Changes to a minibinder against fibronectin binding protein A

Target, fibronectin binding protein A from Bacillota (possibly a single domain): MILVGKNNKQNDYLTNKLARNQELWFHVKDLPGSHVVIQSTEPDETSIQEAAMIAAYYSKARLSGSVPVDATLVKNVKKPNGSKPGYVIYDNQTTYFTTPDEDTVLKLREA

Starting binder, 80 residues: QSPRRQRLLRKRRIFRRRVRYLRMARTASPAEYRRILRILRRLQRQNRAIEAEEAADEDGEDAAEEEESQPYSFEIIPRQ

Computed backbone of the complex, before any changes:
């Protein structure tokens, strides 16, 4: 299962309340975008590529052709004290380059 | 008892059920996992129907503002 936050409160809840430390977290690099989590501790490469593409699709880079998306474990994602909902800092990321594809996103939502 | 408030209450109930089933899915047997995915897919369709009602409402700007502030509708992509 791939979980996607659609606003700041959803991102905050997903990342800081629902997700588990060993689950993989995705976010577009250096731009506003959704938080994306794979609810599995052993995601296959297909799931990783899909989550990265989904994070790029639900971001300010949606129309770009090669979007850098950062992935890290939830345990490496921190909410600074007093920060607004959905704001986090993270480290130890791997960066994936992906092209958003609306038709693929719609097919995955219906599968 | 405004329509807007009633839609928010329905979304909150759906959200709480979605979270409960997501937590259950982590430890579910394969058969239970498939059942949970069907339930989550149904709950997601119900939430999207409420969102379509909000978009069709002539007071849609107020509904959009409230929707942005609520944690009720994050997307689930049932990938296995």
């Amino acid at each position: 299962m791939i979980l996607v936050g659609k606003n700041n409160k959803q991102n905050d809840y997903l990342t800081n309340k629902l997700a588990r430390n060993q689950e993989l977290w995705f976010h577009v690099k250096d731009l506003p975008g959704s938080h994306v989590v794979i609810q599995s501790t052993e995601p296959d490469e297909t799931s990783i590529q899909e989550a990265a593409m989904i994070a790029a699709y639900y971001s300010k880079a949606r129309l770009s052709g090669s979007v850098p998306v950062d992935a890290t474990l939830v345990k490496n994602v921190k909410k600074p004290n007093g920060s607004k909902p959905g704001y986090v800092i993270y480290d130890n990321q791997t960066t994936y380059f992906t092209t958003p594809d609306e038709d693929t996103v719609l097919k995955l939502r219906e599968a | 008892q405004s329509p807007r408030r009633q839609r928010l209450l329905r979304k909150r109930r759906i959200f709480r059920r979605r979270v409960r089933y997501l937590r259950m899915a982590r430890t579910a047997s394969p058969a239970e996992y498939r059942r949970i995915l069907r339930i989550l897919r149904r709950l997601q369709r119900q939430n999207r129907a409420i969102e379509a009602e909000e978009a069709a409402d002539e007071d849609g700007e107020d509904a959009a503002e409230e929707e942005e502030s609520q944690p009720y509708s994050f997307e689930i992509i049932p990938r296995q």

The site included the target's N-terminal strand, the loop and helix after it, and its C-terminal end. The starting binder paired a short strand with target Ile2 and Val4, while its first helix reached target Met1, Leu3, Tyr13 and Leu18. Its second helix lay by target Met1 and Ala111, and its third passed near target Asn7 and Lys9. Nothing was measured experimentally: all structures and binding effects were computed predictions.

Step 1. Checked R41N with E67T in silico; the pair looked like a wash. In the binder's second helix, Asn41 kept the hydrogen bond that Arg41 had made to the backbone of target Ala111, so this contact apparently needed no positive charge. Position 67, in the third helix, had no lasting contact as either residue. Neither change was kept.

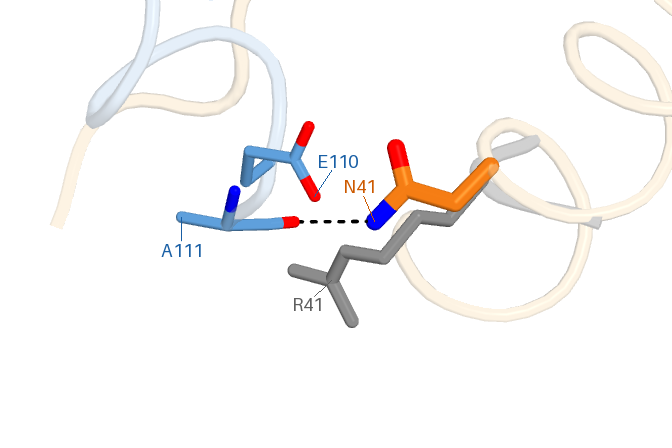
R41N beside target Glu110 and Ala111, with the old side chain gray, the new one orange and target residues blue. Dashes in these pictures mark polar contacts in a single prediction; the description keeps to bonds found in a majority of the models.

Step 2. Tried E68L with S69Y; binding held steady, per model. Binder Glu68 and Ser69, in the third helix, had only grazed target Asn7 and Lys9, respectively, and both replacements only grazed Lys9. The added hydrophobic surface probably had little to bury itself against. The starting binder remained the best design so far.

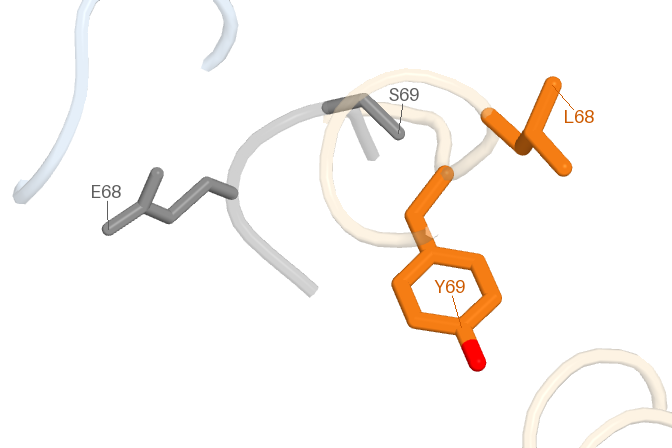
E68L and S69Y, with the old binder laid onto the new pose and no target residue close enough to draw.

Step 3. In this model, L40E appeared to leave the binder worse at binding the target. Leu40, in the binder's second helix, had rested against target Met1. With glutamate there, the complex could not be placed reliably, so the new contacts were unknown. A charged group would plausibly be a poor partner for methionine's nonpolar side chain. Leu40 stayed.

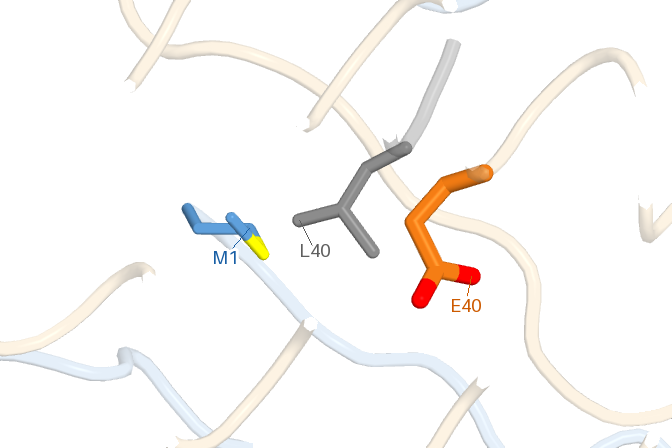
L40E beside target Met1.

Step 4. Checked P78F in silico; it looked like a large upgrade in binding. Pro78, just past the binder's strand, had only brushed target Met1, Leu108 and Ala111, whereas Phe78 settled against Met1. Aromatic rings pair well with methionine, and fuller burial of Met1 probably helped. Binder Arg26 also gained a hydrogen bond to target Gln39, and binder Arg48 one to the backbone of target Arg109. This became the best design so far.

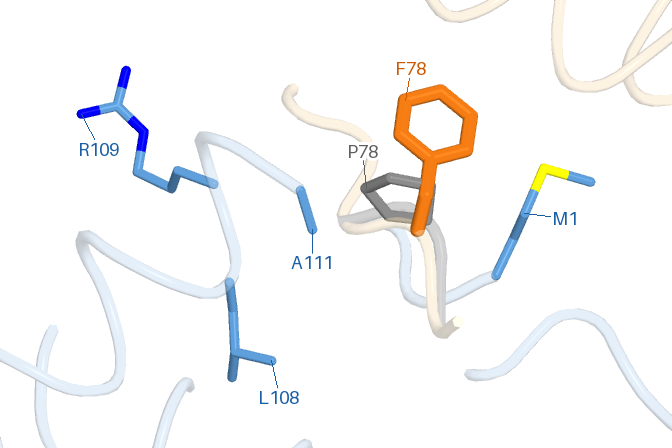
P78F with target Met1, Leu108, Arg109 and Ala111.

Step 5. Tried Q70L; binding to the target dropped, per model. Gln70, in the binder's third helix, had lightly touched target Asn7, Lys9 and Gln10, while Leu70 held no consistent contact. Leucine's side chain cannot hydrogen bond and may have suited this polar patch poorly, though the lost contacts were faint. The change was discarded.

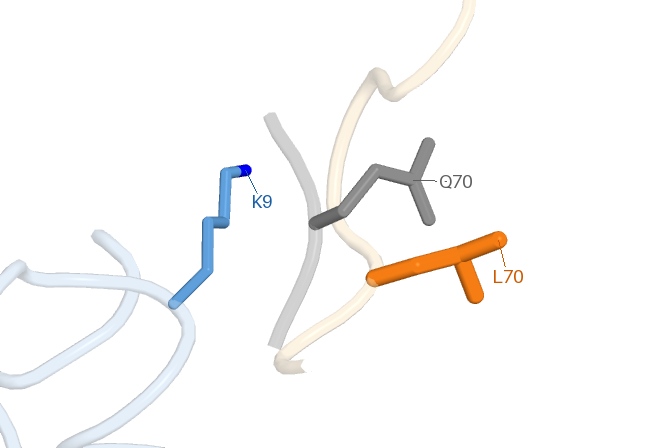
Q70L near target Lys9.

Step 6. In this model, L22V appeared to weaken binding. In the binder's first helix, Val22 kept leucine's contacts with target Met1 and Leu3 and its backbone hydrogen bond to target Gln39, and added target Leu18. However, binder Leu37 and Phe78 both lost contact with Met1, suggesting that the shorter, branched side chain had disturbed the surrounding cluster. Leu22 was retained.

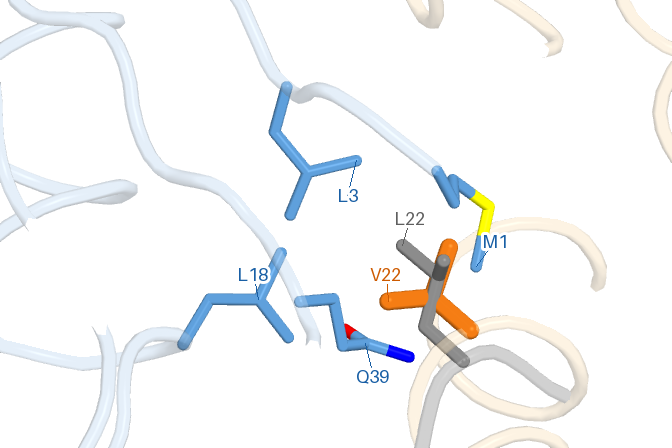
L22V among target Met1, Leu3, Leu18 and Gln39.

Step 7. Checked E68L alone in silico; it seemed to make no real difference. Glutamate and leucine at this binder position both merely skimmed target Asn7 and Lys9. As in step 2, the position seemed too peripheral for its chemistry to matter, and the change was not kept.

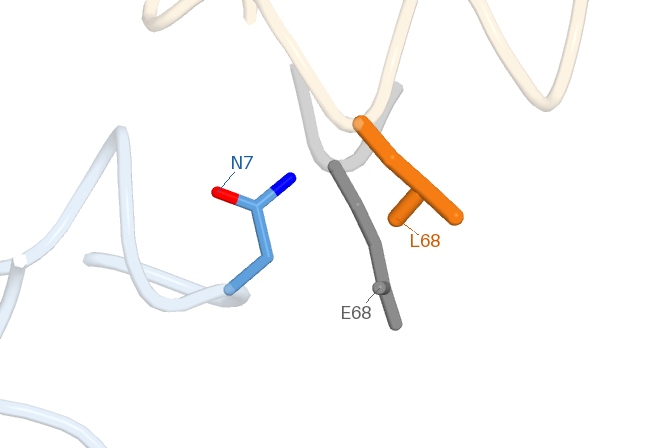
E68L near target Asn7.

Step 8. Tried Q70S with P71A; predicted binding stayed about level. Binder Ser70 replaced glutamine's faint contacts with backbone hydrogen bonds to target Asn7 and Gln10, plus a side-chain bond to Asn7. Binder Ala71 kept proline's contact with target Lys9 but no longer reached Tyr13, and binder Glu67 gained a salt bridge to Lys9. Polar gains may have offset lost packing. Neither change was carried forward.

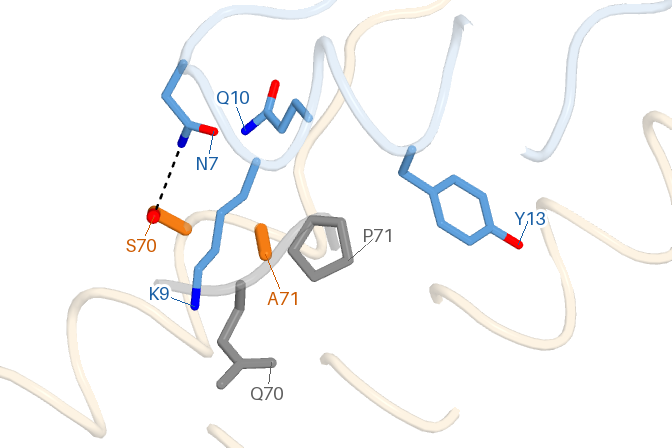
Q70S and P71A with target Asn7, Lys9, Gln10 and Tyr13.

Step 9. In this model, I76M appeared to leave the binder worse at binding. Both residues, on the binder's strand, lay against target Met1 and Leu3, so the local contacts did not explain the drop. Isoleucine's β-branched side chain favors strands and may have held this one more firmly. Binder Arg48 also lost a salt bridge to target Glu110. Ile76 stayed.

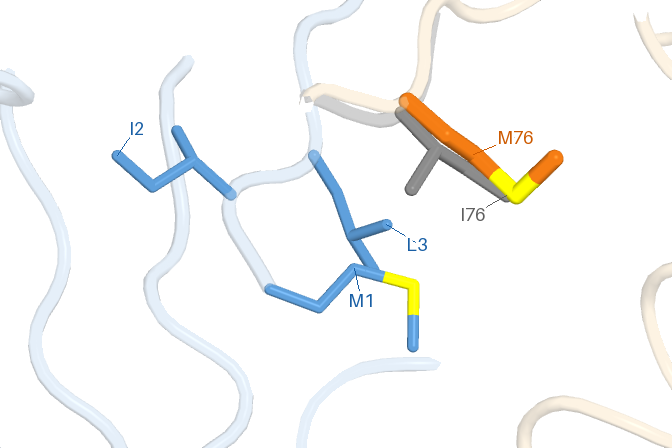
I76M against target Met1, Ile2 and Leu3.

Step 10. Checked R41E with I76L in silico; together they looked like a large downgrade. Binder Leu76 still met target Met1 and Leu3, but Glu41 lost arginine's hydrogen bond to the target Ala111 backbone. Binder Arg26 lost its bond to target Gln39, and binder Arg48 its links to target Arg109 and Glu110. A negative charge near the target's acidic end, loss of β-branching in the strand, or both could have been responsible. The pair was discarded.

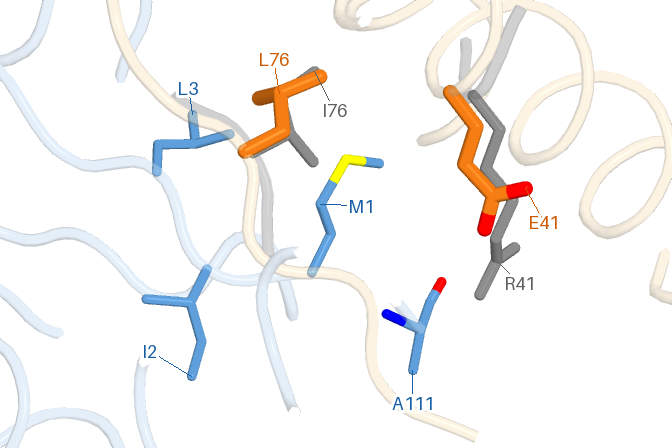
R41E and I76L with target Met1, Ile2, Leu3 and Ala111.

Step 11. Tried L40Y; binding fell sharply, per model. Binder Tyr40 lay against target Ala111 instead of Met1, and the pose shifted. Binder Leu37 also left Met1, while binder Arg41 and Arg26 lost their hydrogen bonds to target Ala111 and Gln39. The ring was probably too bulky here. With step 3, this suggested that the position needed both nonpolar character and moderate size. Leu40 stayed.

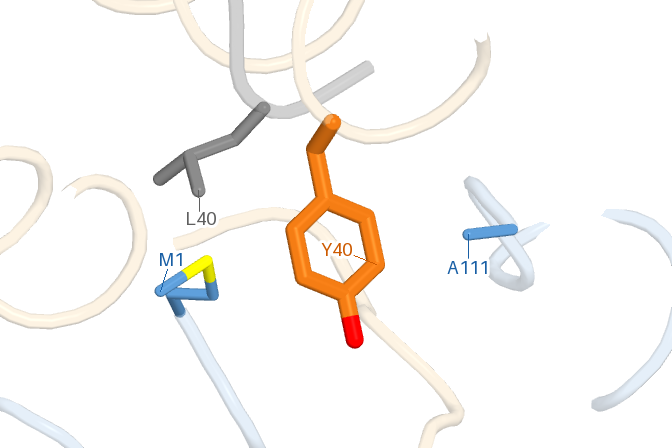
L40Y with target Met1 and Ala111.

Step 12. In this model, E58P with P71L appeared to make the binder better at binding the target. Position 58, in a binder loop, stayed clear of the target. Binder Leu71 gave up proline's contact with target Lys9 but kept Tyr13, whose ring suits a nonpolar partner. Binder Glu67 gained a salt bridge to Lys9, and the Gln70 backbone a hydrogen bond to target Asn7. Neither change was tested alone, so the credit could not be divided. Both entered the best design so far.

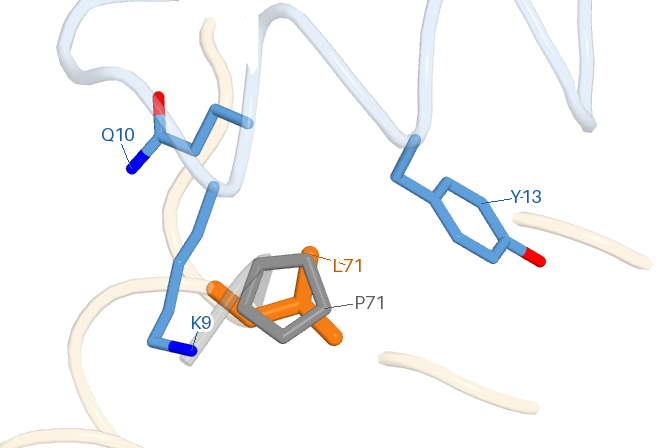
P71L beside target Lys9, Gln10 and Tyr13.

Step 13. Checked Q70E with L71E in silico; binding looked much weaker. Binder Glu70 preserved the backbone hydrogen bonds to target Asn7 and Gln10, but Glu71 lay against target Lys9 rather than Tyr13. Losing nonpolar cover on the tyrosine was a plausible cause, though alanine had lost that contact in step 8 without a net penalty. Adding charge to an already acidic helix may also have hurt. Both changes were dropped.

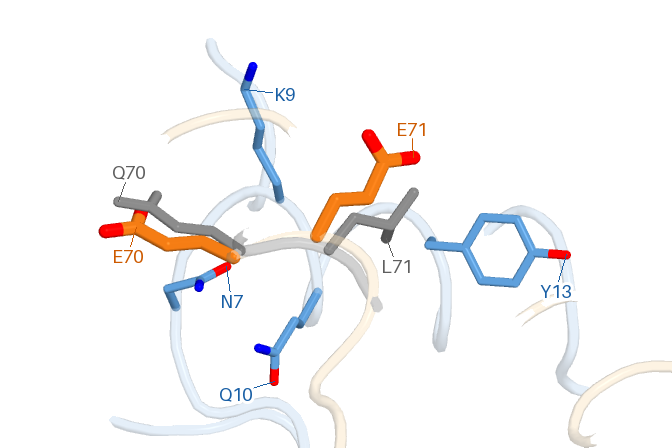
Q70E and L71E with target Asn7, Lys9, Gln10 and Tyr13.

Step 14. Tried L22V on the updated binder; binding was about unchanged, per model. As in step 6, Val22 kept leucine's contacts and added target Leu18, while binder Leu37 and Phe78 came away from target Met1. The same losses carried no clear cost this time, which made the earlier explanation uncertain. Valine had offered no predicted gain in either setting, and Leu22 stayed.

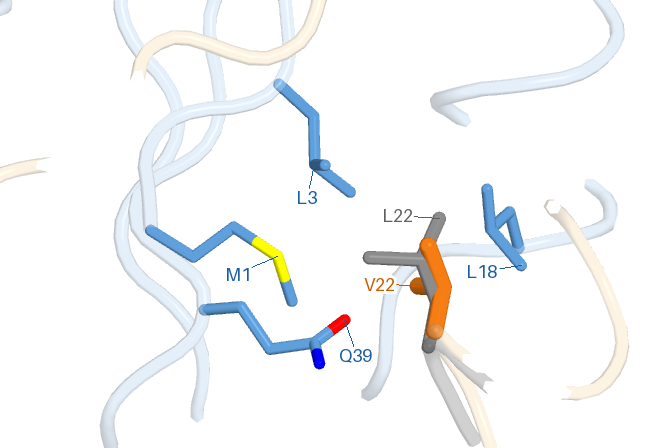
L22V among target Met1, Leu3, Leu18 and Gln39.

Step 15. In this model, L37Y appeared to reduce binding. Leu37, in the binder's second helix, had leaned on target Met1, whereas Tyr37 found no regular partner on the target. As at position 40, the larger ring apparently could not take leucine's place beside the methionine. The change was not kept.

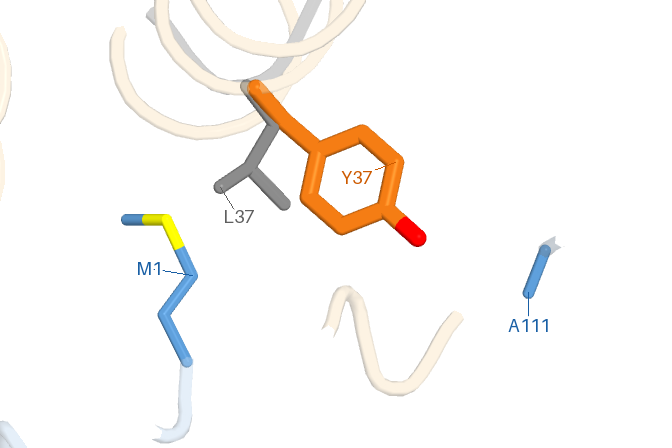
L37Y near target Met1 and Ala111.

Step 16. Checked R48D in silico; it looked like a downgrade. Arg48, in the binder's second helix, had hydrogen bonded to the backbone of target Arg109 despite their like charges. Asp48 removed that repulsion but did not engage the target, and binder Arg26 lost its bond to target Gln39. Reach and hydrogen-bond donation seemed to matter more than charge matching, so Arg48 stayed.

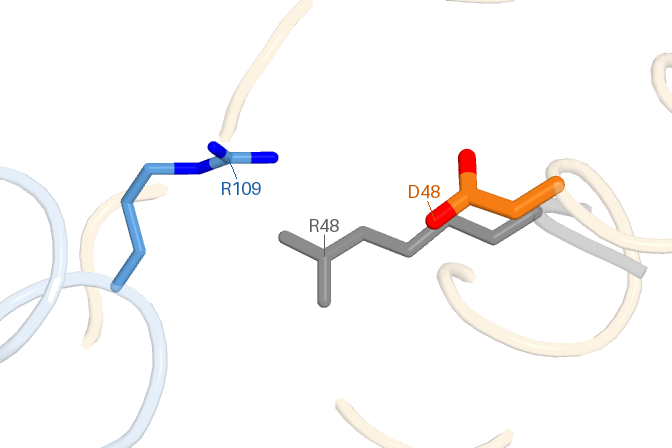
R48D near target Arg109.

Step 17. Tried L71I; binding to the target declined, per model. Binder Ile71 kept leucine's contact with target Tyr13 and added Lys9, so the contacts alone did not account for the result. Isoleucine's β-branch may have fitted this helical position less comfortably. Leu71 was retained.

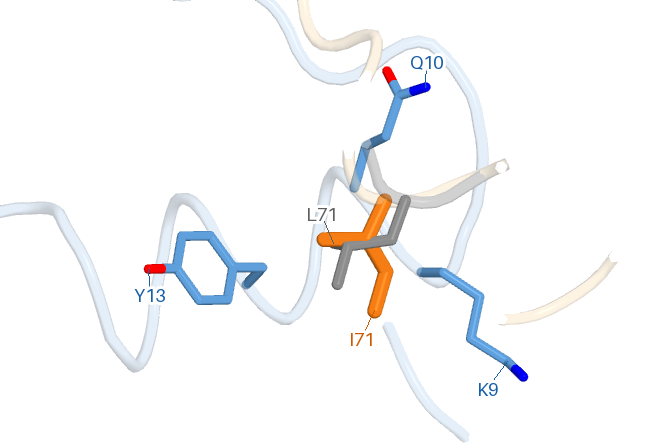
L71I beside target Lys9, Gln10 and Tyr13.

Step 18. In this model, S73G appeared to improve binding. Ser73, in the loop leading into the binder's strand, had only brushed target Gln10. Gly73 made a backbone hydrogen bond to target Lys6, and the backbone of binder Phe74 regained its bond to Gln10. Glycine allows backbone angles that other residues resist, which probably let the loop fit more closely. The change was kept.

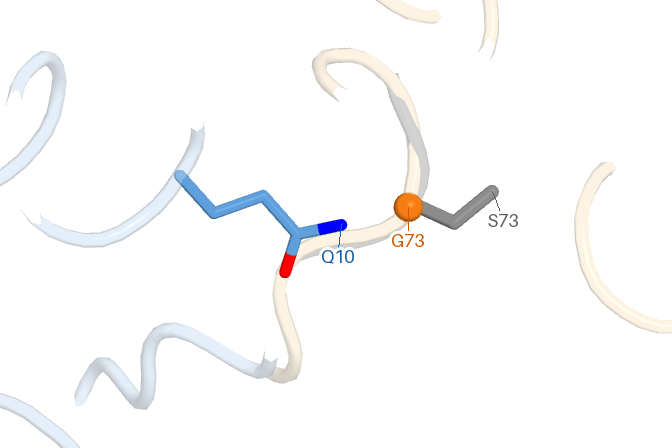
S73G near target Gln10.

The best design overall carried E58P, P71L, S73G and P78F. It was predicted to bind far better than the starting binder, with a confidently modelled interface.

Final binder: QSPRRQRLLRKRRIFRRRVRYLRMARTASPAEYRRILRILRRLQRQNRAIEAEEAADPDGEDAAEEEESQLYGFEIIFRQ

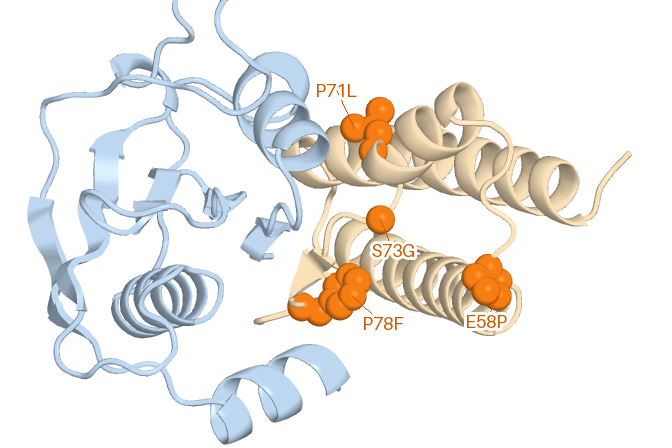
The whole final complex, with the target pale blue, the binder pale orange and side chains that differ from the start as orange spheres.

The predictions favored a close nonpolar fit around target Met1 and Leu3, supplied by binder Leu22, Leu37, Leu40, Ile76 and Phe78. An aromatic ring suited position 78, while 37 and 40 preferred leucine to tyrosine and 76 preferred isoleucine to methionine. Binder Glu75 and Ile77 paired their backbones with the target's strand, and binder Phe15, Val19 and Leu71 covered target Tyr13. Along the target's polar stretch from Lys6 to Gln10, the models favored backbone hydrogen bonds, with glycine at binder position 73 and a polar residue at 70.

At the edges, the favored design kept hydrogen-bond donors at binder positions 41 and 48, facing the target's C-terminal end. Binder Arg26 and Arg79 formed salt bridges to target Glu23 and Glu50, though neither position was varied. The predictions argued against acidic residues at binder positions 40 and 48, and possibly at 41 and 71, where they were tried only alongside other changes. They also disfavored leucine at 70 and isoleucine at 71, and offered no reward for hydrophobic bulk at the peripheral positions 68 and 69.